The target is RelE, a bacterial toxin that cleaves mRNA on the ribosome. The site combines an exposed β-strand edge with neighbouring helices, and an 82-residue minibinder meets it with its first helix and a strand. All structures and binding effects described here come from computation, and none has been measured.

Target sequence: MSGKKSGSEGVYTLKFLGKALQDLKKIDFPFQKIIKEKLLILAENPDILKNNITRLSGTDEDYFRLRVGNYRVVFEKKDEQLLILVIRIGHRREVYR

Starting binder: QPGANMELAYVALFFIEWFIRSGRRVPKEDARQAIREVAEQARKGEPVIFTLTINAPLDGDYPKTKEEADELLRELREIIEQ

Computed backbone of the complex, before any changes:
Amino acid sequence: MSGKKSGSEGVYTLKFLGKALQDLKKIDFPFQKIIKEKLLILAENPDILKNNITRLSGTDEDYFRLRVGNYRVVFEKKDEQLLILVIRIGHRREVYR
Amino acid sequence: QPGANMELAYVALFFIEWFIRSGRRVPKEDARQAIREVAEQARKGEPVIFTLTINAPLDGDYPKTKEEADELLRELREIIEQ
């Protein structure tokens, strides 16, 4: 029974591009907290968030968007490396800028 | 603006603090190295990349008490400010 341990709760490496850190800093603190909570879940067990994740098409990379209330987190996921790279964080309306 | 890139080191520090206080096992040396790298990149004007591995083993070297967490976070701030 190869899947006896539920979930893929292996260790993940979180990386943040500097631009994503700048994005986060500009967000009001209560919403920063909510985004950080979701990023923790994303790193440890992303399947919990699957209904809020949309795959972005048009690239060779596995780019995804996580919805957190009115905010969107753009990230890349490399399953072979257990790596989540956070690229951008923005309000859904500010993403158009 | 002076210290715009250095502000990212403080953002990384707050991120590490949040992980630790949320009960996650962040290895102490991994936290030190992450902050060292961000601070060095910021001081050199290089693109900043913050990298953190979480879920250290239960017998690993991560902060286990509030006092240990506070001491690590104080140390990380000193790394930024040196």

Every mutation is in the binder, and each mutant is compared with the parent sequence, the best design up to that point.

## Mutant 1: positions 15 and 24

F15→Y adds a hydroxyl to a helix ring lying against target F16, L24, K36 and L39, while R24→K alters a loop residue that touches target L40 and pairs with E44. The modelled interface deteriorates sharply. No reliable binding mode emerges; burying the hydroxyl may be costly, but the mutations are not separated here.

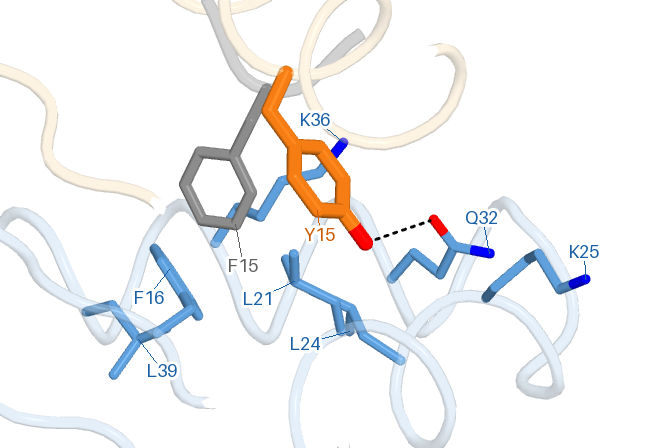
F15→Y, with the old side chain gray, the new one orange, and target residues including F16, L24, K36 and L39 blue. Throughout, dashed lines are the polar contacts of just the one model drawn; the text counts only contacts that most of the models share.

## Mutant 2: positions 50 and 55

F50→A removes a strand ring resting on target F16 and L21, and N55→S shortens a peripheral loop residue. The pair is predicted to be very damaging. A50 keeps the backbone hydrogen bond to target F16 but loses the packing, suggesting that strand pairing alone is insufficient.

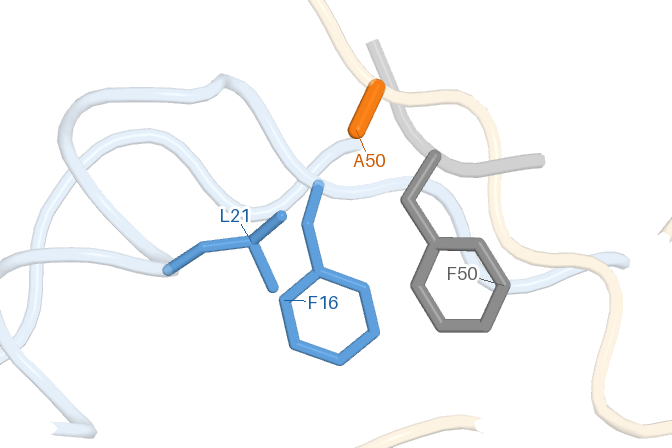
F50→A beside target F16 and L21.

## Mutant 3: position 51

T51→E replaces a strand threonine that leans on target K15. Alone, it is predicted to destabilize the complex greatly. The glutamate meets target T13 and forms no salt bridge with K15. Threonine's branched side chain probably suits the strand better.

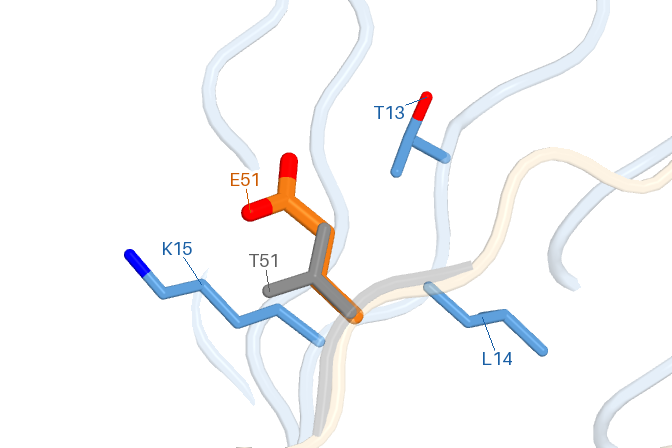
T51→E with target T13, L14 and K15.

## Mutant 4: positions 15 and 50

F15→D and F50→W change both rings that contact target F16. The combination is predicted to be harmful. The binder docks differently, with D15 pairing with target K25 and the W50 backbone bonding to target G18. A carboxylate probably fits poorly in the original hydrophobic patch, though the larger ring may contribute.

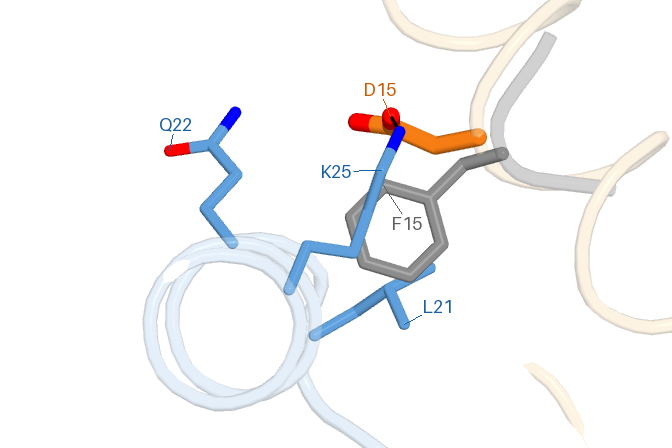
F15→D near target L21, Q22 and K25, with the old binder superposed on the new pose.

## Mutant 5: positions 51 and 52

T51→Q lengthens the residue against target K15, and L52→M changes one whose backbone bonds to target L14. The modelled interface deteriorates. That bond survives and Q51 reaches target T13 and K15, but binder V48 no longer rests on target G18. The flexible replacements may seat the strand less well.

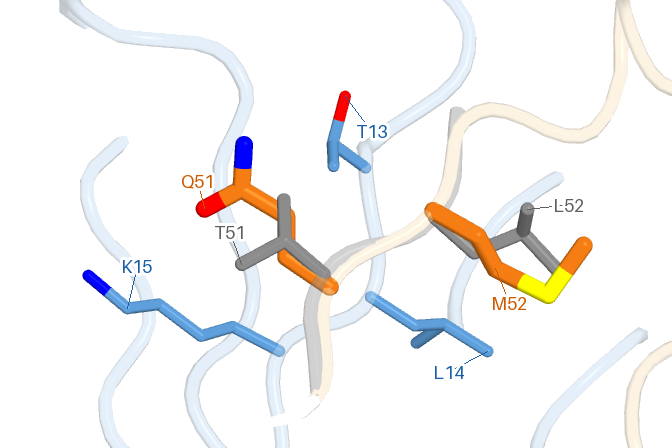
T51→Q and L52→M opposite target T13, L14 and K15.

## Mutant 6: positions 52 and 54

L52→S makes the partner of target L14 polar, while I54→R charges a loop residue that grazes target V11, L40 and their neighbours. Together they are predicted to be highly damaging. S52 and R54 add hydrogen bonds to the target backbone at L14 and V11, which apparently cannot repay the loss of hydrophobic side chains.

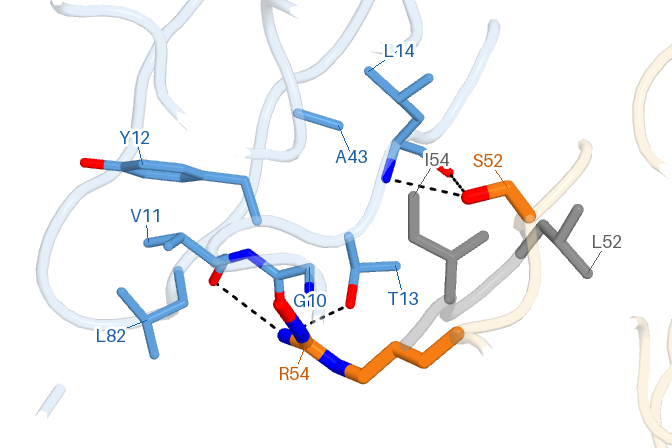
L52→S and I54→R with target residues including V11, L14 and A43.

## Mutant 7: positions 50 and 53

F50→D puts an acid where a ring covers target F16 and L21, and T53→S trims a residue skimming target V11 to T13. This mutant is predicted to destabilize the complex severely. The binder cannot be placed with confidence, and charge on that hydrophobic surface is the likelier cause.

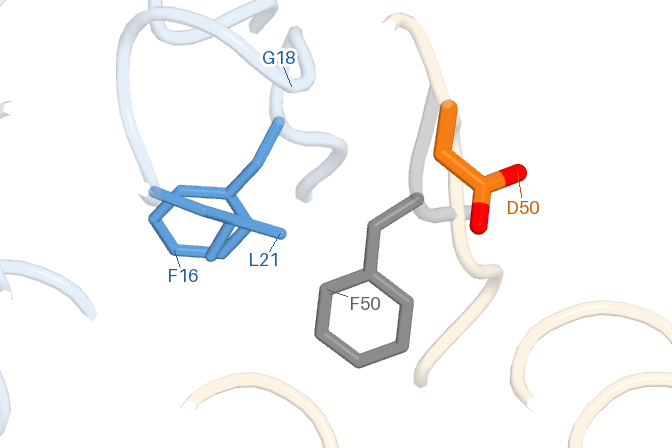
F50→D near target F16, G18 and L21.

## Mutant 8: positions 49 and 50

I49→W enlarges a residue touching target K15, and F50→M replaces the ring on target F16 and L21. The modelled interface deteriorates markedly. W49 spreads as far as target L85 and I87, and M50 keeps the old partners, but the binder helix loses contacts with target F16 and L21 and its salt bridge to K25. The altered strand may be displacing the helix.

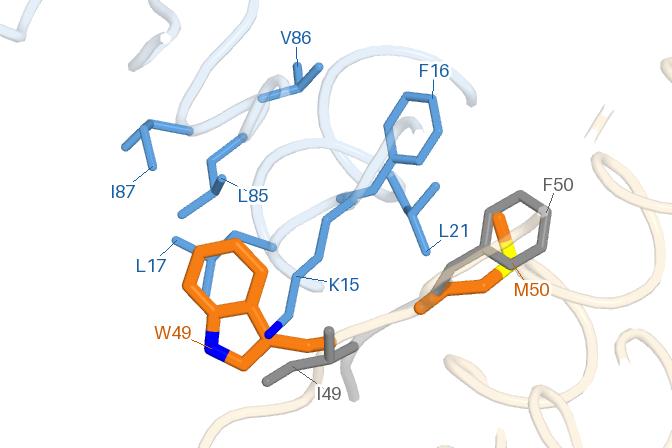
I49→W and F50→M among target residues including K15, F16, L21, L85 and I87.

## Mutant 9: position 18

W18→F shrinks a helix ring lying across target K36, E37 and L40. The modelled interface improves greatly, and this becomes the parent sequence. F18 keeps target K36 and E37 and gains no partner, so the contacts do not explain the result; perhaps the smaller ring fits more easily.

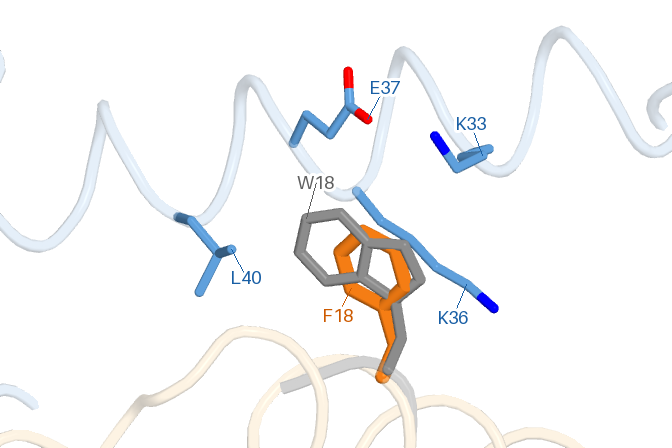
W18→F against target K33, K36, E37 and L40.

## Mutant 10: positions 15 and 24

F15→M replaces the ring on target F16, L24, K36 and L39, and R24→K changes the partner of target L40 and E44. The pair is predicted to be helpful, and both are carried forward. M15 touches target F16 and K36, while K24 preserves the salt bridge. Methionine may adapt well to the patch, though the contacts show no clear source of gain.

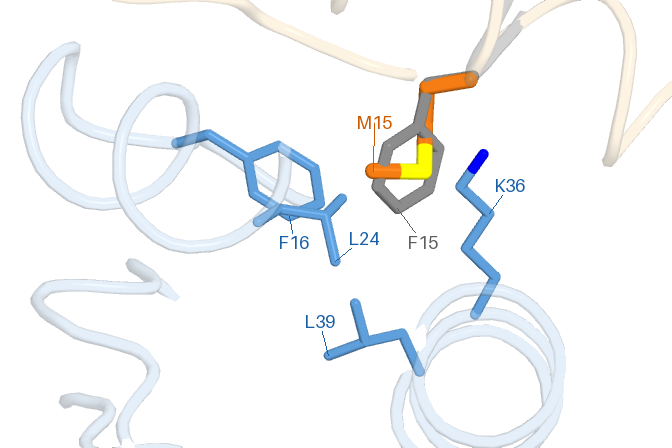
F15→M with target F16, L24, K36 and L39.

## Mutant 11: positions 14 and 19

F14→D replaces a ring that only brushes target K36, and F19→A removes one contacting target L14 and L40. They are predicted to stabilize the complex, and both enter the parent sequence. D14 forms a salt bridge with target K36, and binder F18 and I54 join A19 against target L40. Charge pairing, a closer approach or both could be responsible.

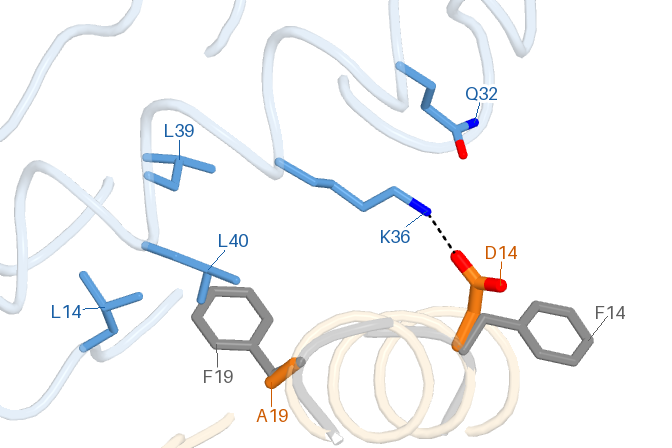
F14→D and F19→A near target residues including L14, K36 and L40.

## Mutant 12: positions 8 and 24

L8→P alters a helix residue resting on target G18, L21 and Q22, and K24→L removes the charge paired with target E44. The mutations are predicted to be tolerated, without gain, so the parent sequence stays. P8 makes only glancing contact, and binder L24 keeps target L40 without the salt bridge. Both lost interactions seem dispensable.

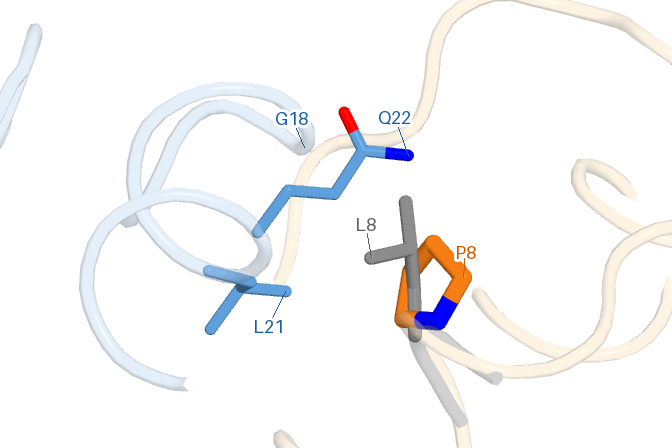
L8→P beside target G18, L21 and Q22.

## Mutant 13: positions 8 and 55

L8→S shortens the leucine on target G18, L21 and Q22, while N55→S changes a residue now touching target V11. The modelled interface is about as good as before, and neither is kept. S55 holds its contact while binder S8 largely withdraws, suggesting that packing at position 8 contributes little.

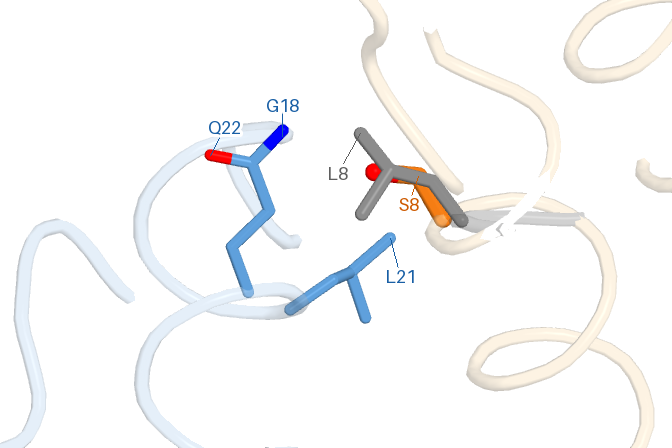
L8→S with target G18, L21 and Q22.

## Mutant 14: positions 11 and 33

V11→D charges a helix residue against target L21 and K25; Q33→E lies in the second helix, without lasting target contact. This pair is predicted to be harmless but no better. D11 retains target K25 without forming a salt bridge. The position is probably exposed enough to accommodate a charge.

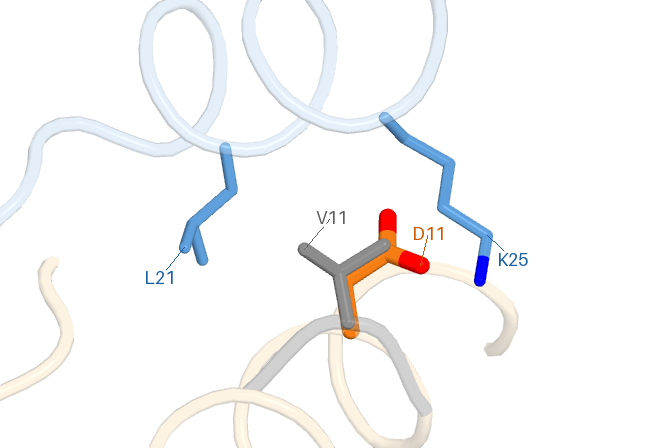
V11→D near target L21 and K25.

## Mutant 15: positions 8 and 24

L8→F enlarges the residue over target G18, L21 and Q22, and K24→R restores arginine beside target L40 and E44. The predicted effect is neutral, leaving the parent sequence in place. F8 keeps the same partners and R24 adds a salt bridge to target E37, which may be too solvent-exposed to matter.

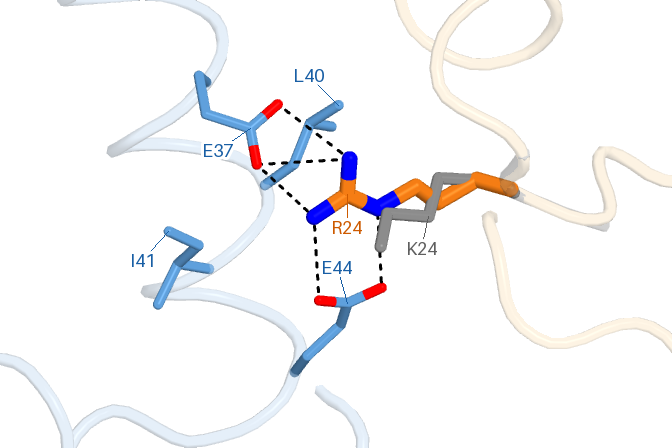
K24→R with target E37, L40, I41 and E44.

## Mutant 16: positions 8 and 22

L8→H changes the leucine on target G18, L21 and Q22, and S22→Y enlarges a residue just reaching target L40. The modelled interface neither improves nor deteriorates appreciably. H8 hydrogen-bonds to target G18 and Q22, and Y22 covers target E37 and L40, but binder I54 leaves target L40 and E44. Gains and losses may cancel.

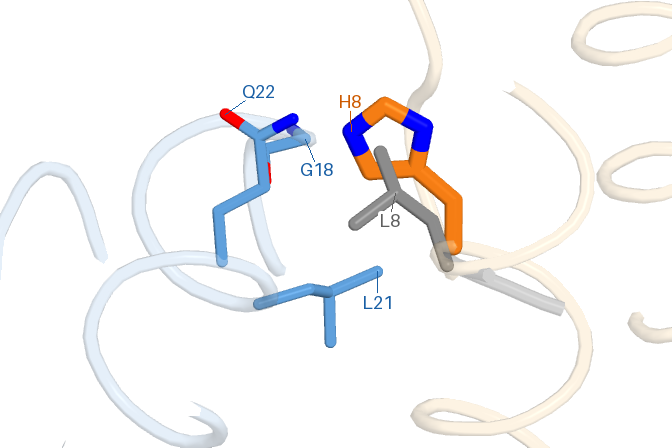
L8→H against target G18, L21 and Q22.

## Mutant 17: positions 7 and 18

E7→D shortens the acid paired with target K25, and F18→V removes a ring spanning target K33, K36, E37 and L40. The combination is predicted to be tolerated, with no advantage. D7 keeps the salt bridge, while V18 touches only target K36. Avoiding tryptophan's bulk may matter more here than having a ring.

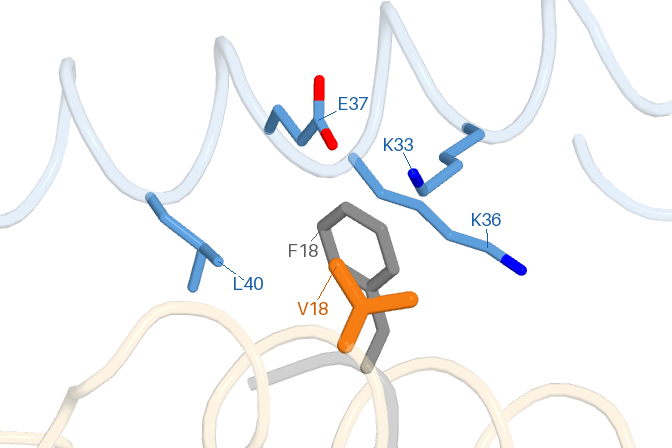
F18→V beside target K33, K36, E37 and L40.

## Mutant 18: position 15

M15→F restores the original ring where methionine contacts target F16, K36 and L40. The predicted stability of the complex hardly changes, and methionine stays. F15 also reaches target L24 and L39, yet either hydrophobic side chain seems adequate in this background.

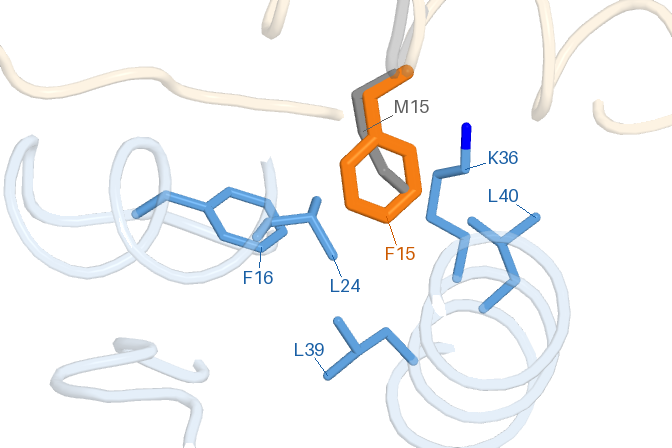
M15→F among target F16, L24, K36, L39 and L40.

## Mutant 19: position 24

K24→R, now alone, replaces the lysine that touches target L40 and pairs with E44. It is predicted to be harmless but brings no gain. Arginine again adds a salt bridge to target E37, suggesting that extra charge pairing at this edge is worth little.

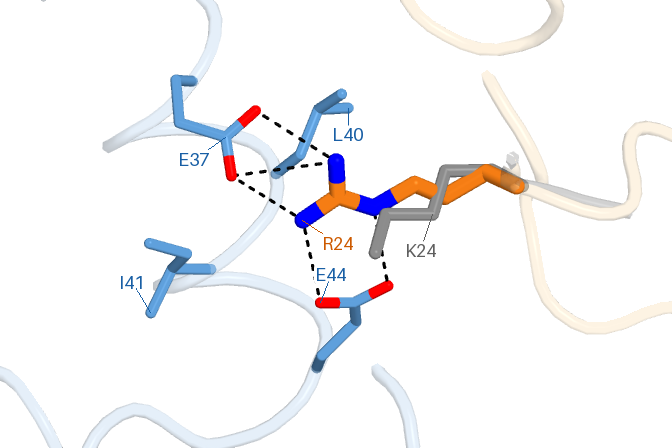
K24→R near target E37, L40, I41 and E44.

## The resulting design and what RelE favors

The best design is mutant 11, carrying F14→D, F15→M, W18→F, F19→A and R24→K. Its interface is confidently modelled and predicted to be much better than the starting one.

Final binder: QPGANMELAYVALDMIEFAIRSGKRVPKEDARQAIREVAEQARKGEPVIFTLTINAPLDGDYPKTKEEADELLRELREIIEQ

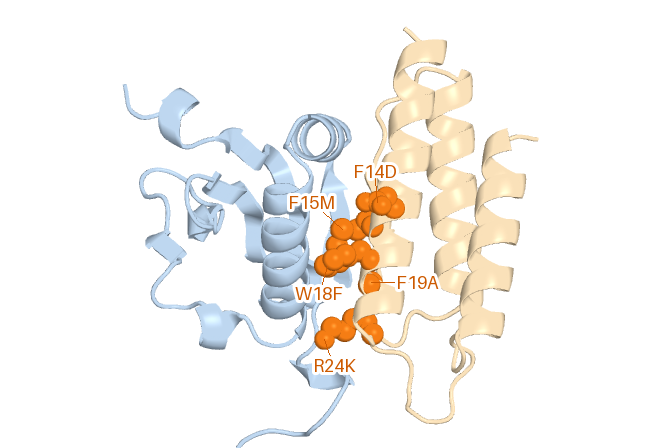
The final complex, with RelE pale blue, the binder pale orange and side chains that differ from the start as orange spheres.

The predictions favor a binder strand whose backbone at positions 48, 50 and 52 pairs with target G18, F16 and L14. They prefer phenylalanine at 50 over target F16 and L21, threonine at 51 beside target K15, and hydrophobic residues at 52 and 54. Every mutant that alters this strand fares worse in the models, although only T51→E is tested alone.

On the binder helix, the predictions favor methionine or phenylalanine at 15 against target F16, and a hydrophobic residue smaller than tryptophan at 18. An acid at 14 facing target K36 and alanine at 19 against target L40 are favored as a pair. Binder positions 8, 11 and 24 are more permissive, and added contacts at 8 and 24 bring no predicted benefit.

The models argue against tyrosine or aspartate at 15, replacing the phenylalanine at 50, glutamate at 51, and polar residues at 52 and 54 together. Overall, they favor an undisturbed strand beside a helix whose hydrophobic side chains are modest in size.